Q: The target is an HTH merR-type domain-containing protein from Sphingomonas, possibly just one domain of it.

Target sequence: MSDPLGYHEPEAARILGVAPRTLRRWRQNGAVSYSLTPGGRVRYSDEDLRQLRSRMRVSATVGHTMPPMA

Starting antibody Fv, each chain numbered sequentially: VH: QVQLVQSGAEVKKPGSSVKVSCKASGGSFSRSVISWVRQAPGQGLEWMGGIYPPKGTTNYAQKFQGRVTITADESTSTAYMELSSLRSEDTAVYYCARLRPYGETGKVEDVWGQGTMVTVSS VL: QSVLTQPPSVSGAPGQRVTISCTGGNSDIDDDERLHWYQQLPGAAPKLLIYGTNTRLSGVPDRFSGSQSGTSASLAITGLQADDEADYYCQSYDDDSDVIFFGGGTQLTVL

In silico complex, binder last:
């Protein structure tokens, strides 16, 4: 279920196909954009996920993805 | 390190408004939620509301909805809390705080202002 | 509506163990990131001790520990010391309303 304020971290991770702790590590390292709700909860917008997913794409000749750099 | 410095104590009459300021220094203001928490003498902590300055989004506890307005000015790294229609029950210490975000696992500490005493009396 | 219930006071002698309960009702089964414990020394602003039910912040002695079972959480303090005398608050978050709320607080007296 999407939240108008964005996705919380477990849901964002599921959408991206990664473990929540992987997404958390990327956030902590500055590799992914995020926002906070006024109550202080981490949220990822559709734009945040789209930008990260775009950076995770691989060429047809490379079988790896790399986290984005902040 | 981040520090939050609040405006000084205020004495107000019932029916008036108070606006308390909270200036952040020594860290990122724009990536933090600034919360306002009050504590009446001898009583517990009450979260009043918060603001996320990059988006200007706010939320308020139901008890204060309609009387509280929280704003922020990123250019001066200052948040404000205005409480209107003051009553004697609003006599309290008002804190601003950058509370630890939920979902955060890193080394993010809470930062609290020194508190601002607001006394409402006739 | 979210309510966190704490005993108004607890007491213990130096060296003893005390526990402070925090009961939030049965509707919010969540991950362990929801519940925090704060210490407020006399005349001071609150200080975060434990986040996520049981994770101590840096500098907090390991004689402070947290746990949760069902809708009840506990803060345990062993080796009680005079300077542990303070008010203690549990805090939670309601994800549906995006609201933070505190327990009523527990005054710890060291006899």
């Amino acid at each position: 279920m999407s939240d108008p304020l964005g996705y919380h971290e477990p849901e964002a991770a599921r959408i991206l196909g990664v473990a929540p702790r992987t997404l958390r590590r990327w956030r902590q390292n500055g590799a992914v954009s995020y926002s906070l709700t006024p109550g202080g909860r981490v949220r990822y917008s559709d734009e945040d996920l789209r930008q990260l997913r775009s950076r995770m794409r691989v060429s047809a000749t490379v079988g790896h993805t790399m986290p984005p750099m902040a | 390190q981040v520090q939050l410095v609040q405006s000084g104590a205020e004495v107000k009459k019932p029916g008036s408004s108070v606006k308390v300021s909270c200036k952040a220094s020594g860290g990122s203001f724009s990536r933090s939620v600034i919360s306002w928490v009050r504590q009446a003498p001898g009583q517990g902590l009450e979260w009043m509301g918060g603001i996320y300055p990059p988006k200007g989004t706010t939320n308020y506890a139901q008890k204060f909805q309609g009387r509280v307005t929280i704003t922020a000015d990123e250019s001066t790294s200052t948040a404000y809390m205005e409480l209107s229609s003051l009553r004697s029950e609003d006599t309290a210490v008002y804190y601003c705080a950058r509370l630890r975000p939920y979902g955060e696992t890193g080394k993010v500490e809470d930062v609290w202002g020194q508190g601002t005493m607001v006394t409402v009396s006739s | 509506q979210s309510v966190l219930t704490q005993p108004p006071s607890v007491s213990g002698a130096p060296g003893q163990r005390v526990t402070i309960s925090c009961t939030g009702g049965n509707s919010d089964i969540d991950d362990d990131e929801r519940l925090h414990w704060y210490q407020q020394l006399p005349g001071a602003a609150p200080k975060l001790l434990i986040y996520g039910t049981n994770t101590r912040l840096s500098g907090v002695p390991d004689r402070f520990s947290g746990s949760q079972s069902g809708t009840s959480a506990s803060l345990a303090i062993t080796g009680l010391q005079a300077d542990d005398e303070a008010d203690y608050y549990c805090q939670s978050y309601d994800d549906d309303s995006d609201v933070i709320f505190f327990g009523g607080g527990t005054q710890l007296t060291v006899l």

A: All structures and outcomes here are computed predictions, plausible but untested by experiment.

Q: With H: and L: marking the antibody's heavy and light chains, and target residues unprefixed, does H:V33→L confer improved predicted recognition of the target?

A: No, predicted recognition worsens. H:V33, in CDR-H1, rests against L36, P38 and G40. The mutant cannot be placed reliably, so its contacts are unknown, but leucine may reach too far for this spot. The starting design remains the running best.

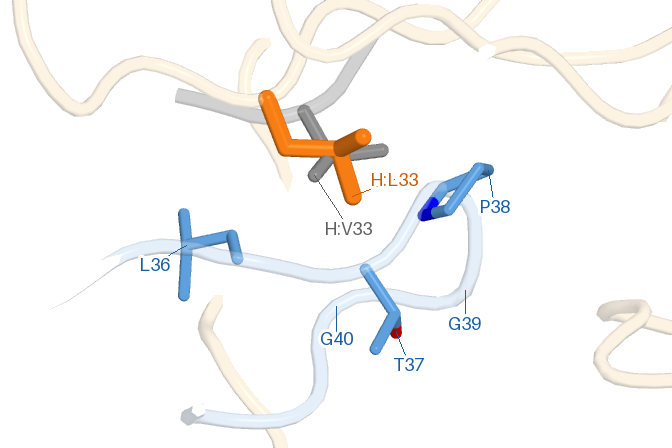
H:V33→L beside target residues L36 to G40, with the old side chain gray, the new one orange and the target blue. Each close-up shows one of several predicted models, with close polar atoms joined by dashes; the text follows the consensus of the predictions, so the two can differ.

Q: If the binder carried H:P101→I, would its predicted binding get stronger?

A: No, it would weaken instead. H:P101 in CDR-H3 lies against L36, and the mutant has no dependable docking position. Isoleucine is also nonpolar, so the loss may reflect proline's shape or its restraint on the loop backbone.

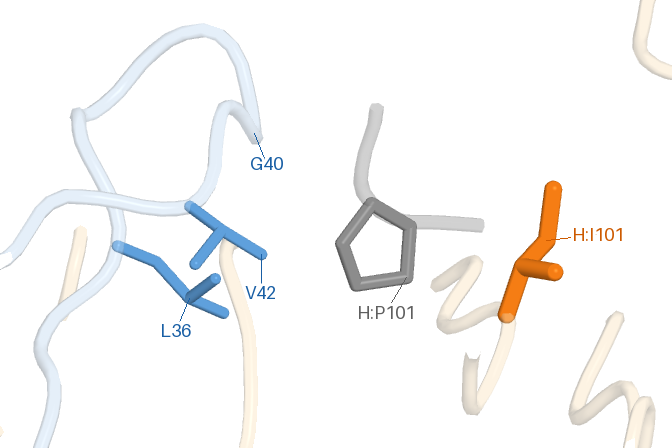
H:P101→I, overlaid on the earlier pose, near L36, G40 and V42.

Q: Does H:V33→I/H:Y52→D strengthen the binder's modelled hold on the target?

A: No, modelled binding gets weaker, and the arrangement becomes uncertain. Position 33 grows again, while H:Y52 in CDR-H2 gives up the ring that covers S35 and L36. A short, charged aspartate is a poor partner for leucine, though either change could be responsible.

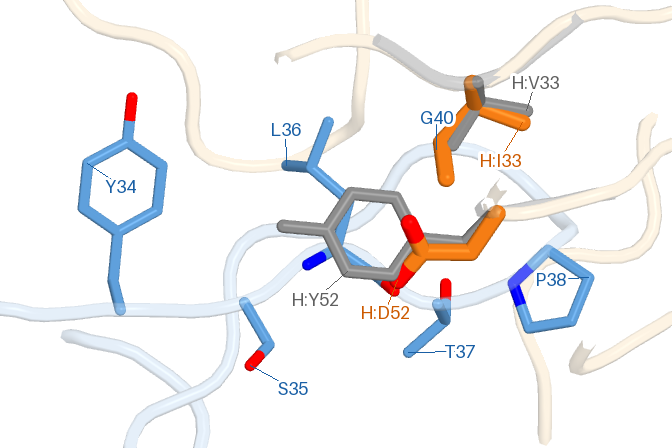
H:V33→I/H:Y52→D, overlaid on the earlier pose, near S35, L36, P38 and G40.

Q: Is the H:T57→S mutant expected to bind the target worse?

A: No, about equally. H:T57 in CDR-H2 leans on P38, and serine removes only a methyl group. That contact may matter little, although the mutant's placement is too doubtful to tell. The starting design stays.

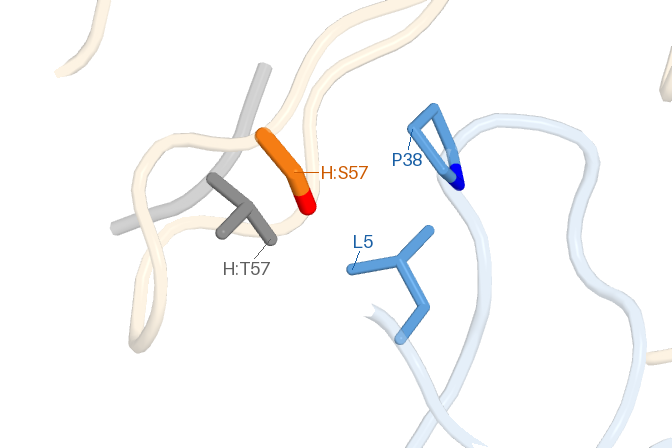
H:T57→S with the target's L5 and P38.

Q: Pick the word for the predicted binding of H:R100→G/H:G106→N/H:V108→I/L:Y93→F: stronger or weaker?

A: Stronger, and this becomes the running best. In CDR-H3, H:N106 settles against Q28, which glycine only grazed, while positions 100 and 108 have no lasting target contact before or after. In CDR-L3, L:F93 stays against R41 but loses tyrosine's contact with G39.

The interface also shifts toward CDR-L1. L:D31 forms a salt bridge with R41, L:E33 forms one with R27, and L:D32 meets R24. Meanwhile H:Y102 loses its backbone hydrogen bond to G40 and its contact with R41, and H:G103 its bond to R27. Pairing acids with these arginines plausibly outweighs the losses, but no single change can take the credit.

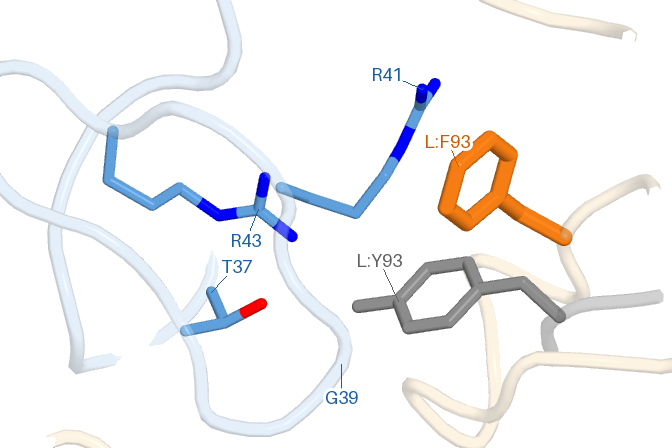
L:Y93→F beside T37, G39, R41 and R43.

Q: Does H:N59→Y/L:E33→Y/L:D98→Q/L:I100→H confer improved recognition in the predictions?

A: No, predicted recognition worsens sharply, leaving no credible binding arrangement. All four original residues touch the target. H:N59 lies on P38 and L:I100 on G39, L:E33 pairs with R27, and L:D98 hydrogen-bonds to T37 and the G39 backbone. Losing two acids while adding bulk around the P38–G39 loop could spoil both charge pairing and fit.

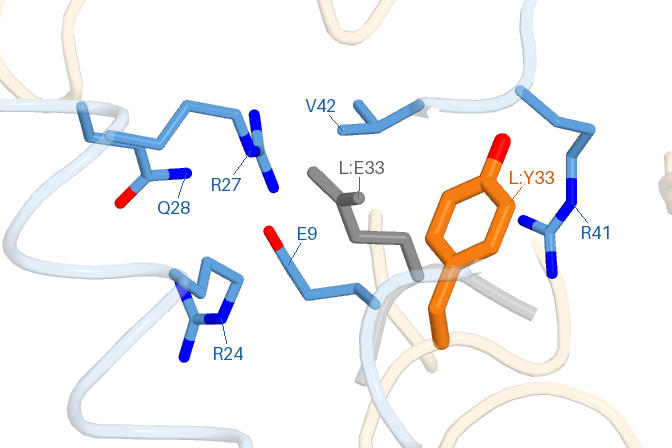
L:E33→Y, overlaid on the earlier pose, among E9, R24, R27 and R41.

Q: If the binder carried H:T105→S/H:N106→G/L:F93→I, would its computed binding get stronger?

A: No, it would weaken. H:S105, like the threonine, only skims the target. H:G106 trades side-chain packing on Q28 for a backbone hydrogen bond, and L:I93 touches both G39 and R41. Elsewhere, L:D30 leaves P10, L:E33 loses its backbone bond to R41, and the positive L:R34 comes close to R41. That poorer arrangement of CDR-L1 may explain the decline.

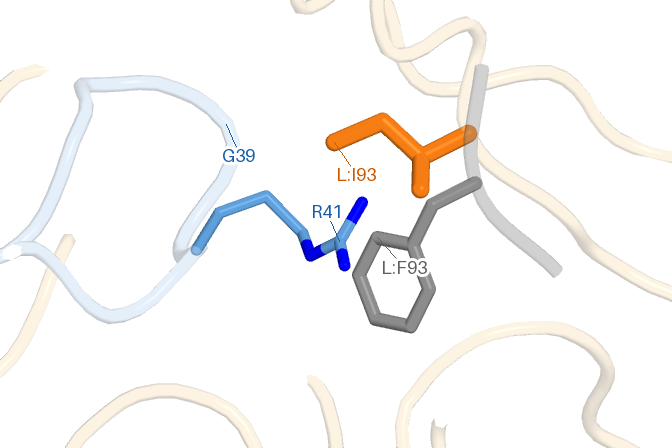
L:F93→I next to G39 and R41.

Q: Does H:Y52→H/L:D98→F strengthen the predicted hold on the target?

A: No, predicted binding gets much weaker, with no trustworthy pose. Histidine offers L36 a smaller, more polar ring than tyrosine does. Phenylalanine's side chain cannot make the hydrogen bonds of L:D98 to T37 and G39, and may crowd that loop.

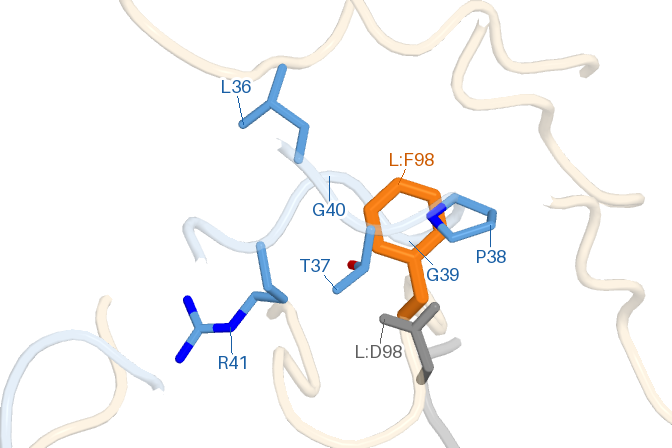
L:D98→F, overlaid on the earlier pose, by T37, P38 and G39.

Q: Is the L:D30→A/L:D95→M/L:D98→W mutant expected to bind worse?

A: Yes, far worse, and where it would sit is unclear. Three aspartates go at once: L:D30 against P10 and P20, L:D95 in a salt bridge with R41, and L:D98 at T37 and G39. Neutral, largely nonpolar replacements probably suit this arginine-rich surface badly. Every replacement of L:D98 so far accompanies a large drop, though always alongside other changes.

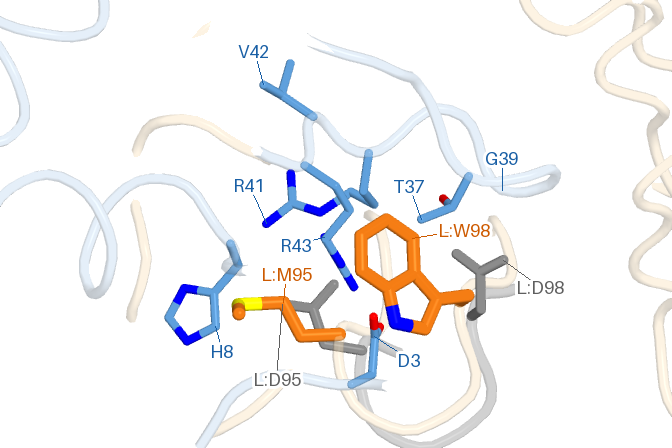
L:D95→M/L:D98→W, overlaid on the earlier pose, near T37, G39, R41 and R43.

Q: Pick the word for the modelled binding of H:N106→G/H:I108→V: stronger or weaker?

A: Weaker. Both changes restore starting residues. Glycine only brushes Q28, and position 108 has no stable target contact either way. The salt bridges from L:D31 to R41 and L:E33 to R27 also vanish, suggesting that one or both CDR-H3 residues help position the light chain on the target. H:N106 and H:I108 stay.

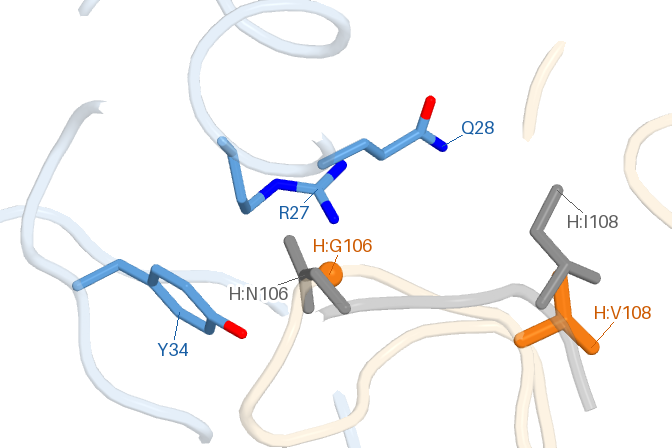
H:N106→G/H:I108→V with R27, Q28 and Y34.

Q: Does H:D110→W confer improved predicted recognition?

A: Yes, predicted recognition improves, giving a new running best. Neither residue at this CDR-H3 position keeps contact with the target, so the effect seems indirect. H:P101 now reaches Y34, H:E104 makes a backbone hydrogen bond with Q28, and L:D30 gains a backbone bond to R24 while leaving P10. Tryptophan may alter how the loop is supported.

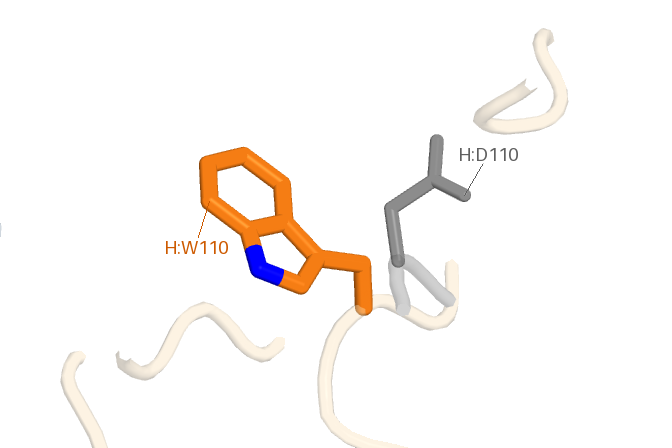
H:D110→W, with no target residue near enough to be drawn.

Q: If the binder carried H:T57→N/L:F93→I/L:V99→T, would its predicted binding get stronger?

A: No, it would weaken. H:N57 still touches P38, L:I93 still touches R41, and light-chain position 99 remains without a lasting contact. Only the packing of L:D32 on R24 is lost, so the contacts explain little. Both mutants containing L:I93 fall back, which hints that a flat ring suits R41 better.

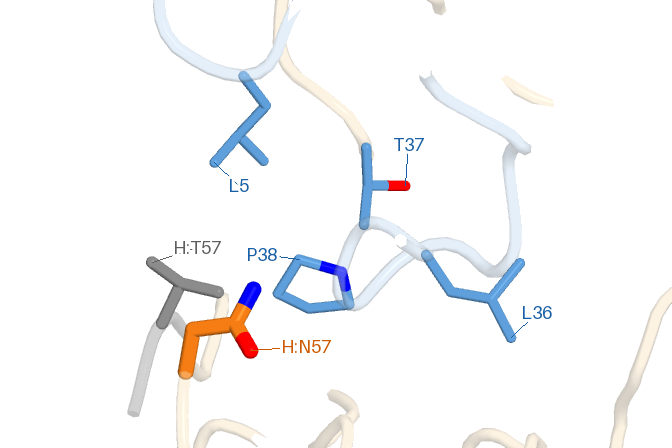
H:T57→N near L5, L36, T37 and P38.

Q: Does H:L99→I/L:I100→V strengthen the modelled hold on the target?

A: Yes, it strengthens modelled binding, and both changes are carried forward. H:I99 lightly touches G39 and G40 as well as L36, which leucine already skimmed. The smaller L:V100 keeps its contact with G39. H:N106 now lies against Q28 and hydrogen-bonds to its backbone, and H:I108 meets V42, while H:P101 leaves Y34, L36 and V42. These modest changes in shape may let CDR-H3 settle more favorably.

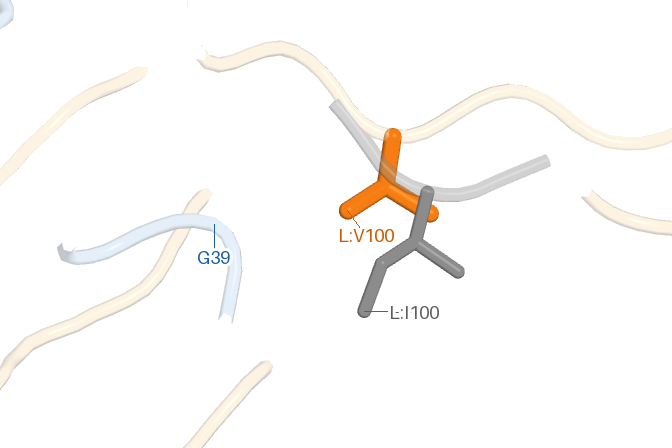
L:I100→V beside G39.

Q: Is the H:P53→I/H:I99→V/L:D31→W mutant expected to bind worse?

A: No, better, so it becomes the running best. L:W31 gives up a salt bridge with R41 and lies against H8 and P10, whose rings suit a broad aromatic side chain. R41 still has L:D95 as a partner, which may make the trade affordable. Heavy-chain position 53 has no persistent contact before or after, and H:V99 only grazes L36 and G40. L:D95 gains a backbone bond to R43, and H:T57 leaves P38. Tryptophan is the most visible explanation, but its effect is not isolated.

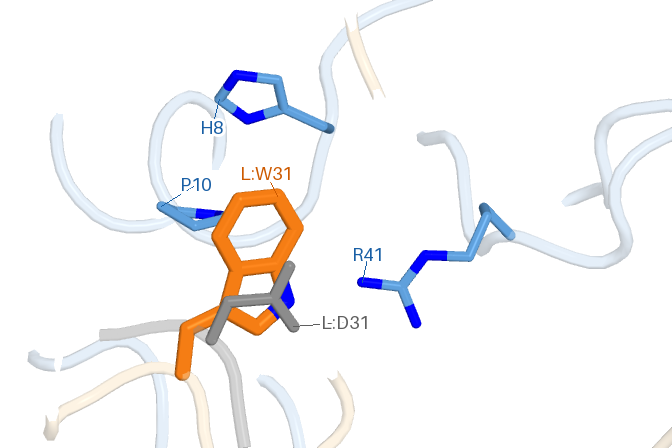
L:D31→W with H8, P10 and R41.

Q: Pick the word for the predicted binding of H:G50→D/H:K55→F/H:T58→Y: stronger or weaker?

A: Much weaker, and the complex cannot be modelled reliably. In the running best, H:G50 and H:T58 just brush P38, and H:K55 has no regular contact. Putting a charge where glycine left space, or adding two rings to CDR-H2, might disturb the surface that receives P38. The contacts alone do not settle it.

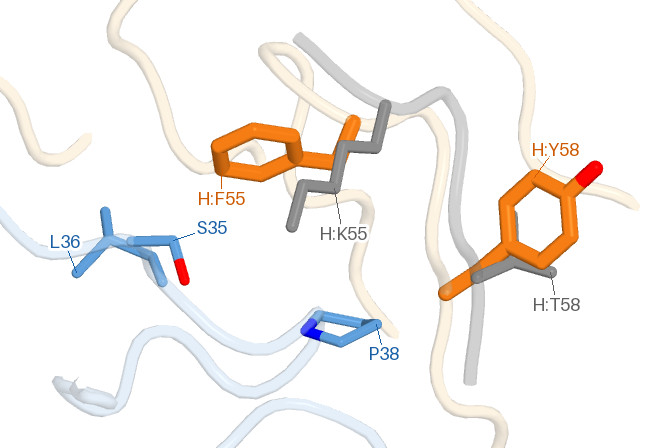
H:K55→F/H:T58→Y, overlaid on the earlier pose, near S35, L36 and P38.

Q: Does L:E33→Q/L:D95→Y confer improved computed recognition?

A: No, computed recognition worsens greatly, and the pose is uncertain. L:E33 pairs with R27, and L:D95 with both R41 and R43. Neither replacement can form a salt bridge. Glutamine would remove the repulsion between L:E33 and the nearby E9, but any such relief is apparently too small to compensate.

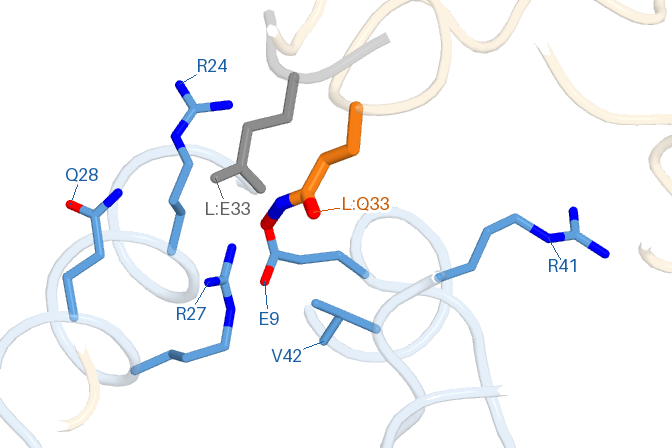
L:E33→Q among E9, R24, R27 and R41.

Q: If the binder carried H:N106→L/L:D30→W/L:E33→Q, would its predicted binding get stronger?

A: No, it would weaken greatly, with no well-defined placement. Leucine's side chain cannot replace the hydrogen bond from H:N106 to Q28, tryptophan adds bulk where L:D30 meets P20, and glutamine removes the charge facing R27. Every mutant lacking L:E33 fares very poorly, though none changes it alone.

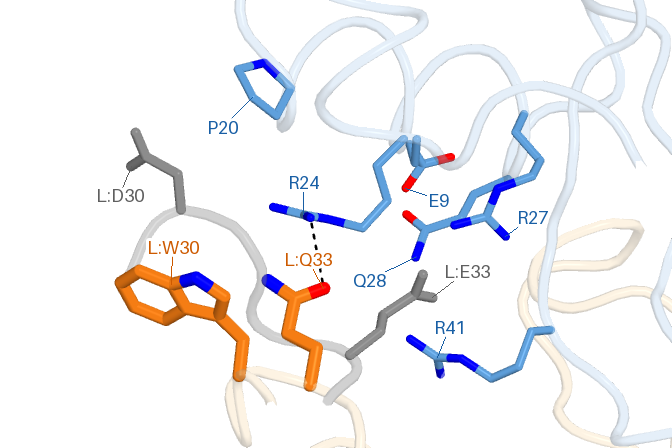
L:D30→W/L:E33→Q near P20, R24, R27 and R41.

Q: Which design is best overall?

A: The one reached with H:P53→I/H:I99→V/L:D31→W. It is predicted to bind far better than the start, with a confidently modelled interface. Relative to the start, it carries H:P53→I/H:L99→V/H:R100→G/H:G106→N/H:V108→I/H:D110→W and L:D31→W/L:Y93→F/L:I100→V.

Its sequence: VH: QVQLVQSGAEVKKPGSSVKVSCKASGGSFSRSVISWVRQAPGQGLEWMGGIYIPKGTTNYAQKFQGRVTITADESTSTAYMELSSLRSEDTAVYYCARVGPYGETNKIEWVWGQGTMVTVSS VL: QSVLTQPPSVSGAPGQRVTISCTGGNSDIDWDERLHWYQQLPGAAPKLLIYGTNTRLSGVPDRFSGSQSGTSASLAITGLQADDEADYYCQSFDDDSDVVFFGGGTQLTVL

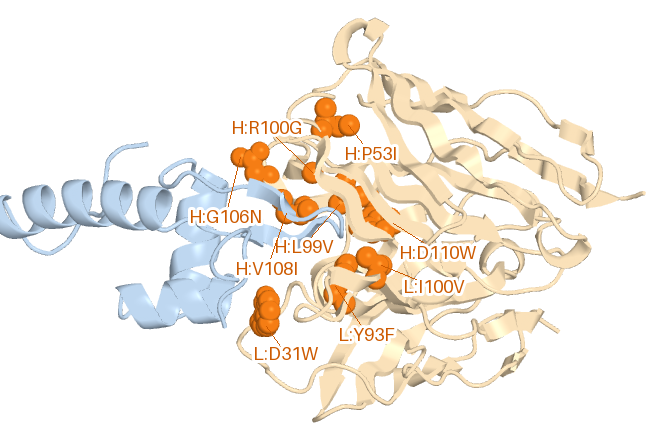
The whole final complex, with the target pale blue, the binder pale orange and the side chains that differ from the start as orange spheres.

Q: What does this target want from a binder?

A: The predictions favor light-chain acids facing its arginines: L:D32 at R24, L:E33 at R27, and L:D95 at R41 and R43. They favor short polar side chains for hydrogen bonds, with L:D98 at T37 and G39, and H:N106 at Q28.

Around the L36–G40 stretch, they favor compact residues such as H:V33, H:N59 and L:V100, with the ring of H:Y52 over S35 and L36. Aromatic rings also appear to suit R41, through L:F93, and the H8 and P10 patch, through L:W31, where an acid proves dispensable. H:I108 supplies nonpolar contact with V42, and H:W110 seems to help from outside the interface.

The predictions argue against enlarging H:V33, replacing H:P101 with isoleucine, adding bulk around P38 and G39, or removing the acids at L:E33, L:D95 and L:D98. Most of these preferences come from combined changes, so they are firmer as a pattern than for any one position.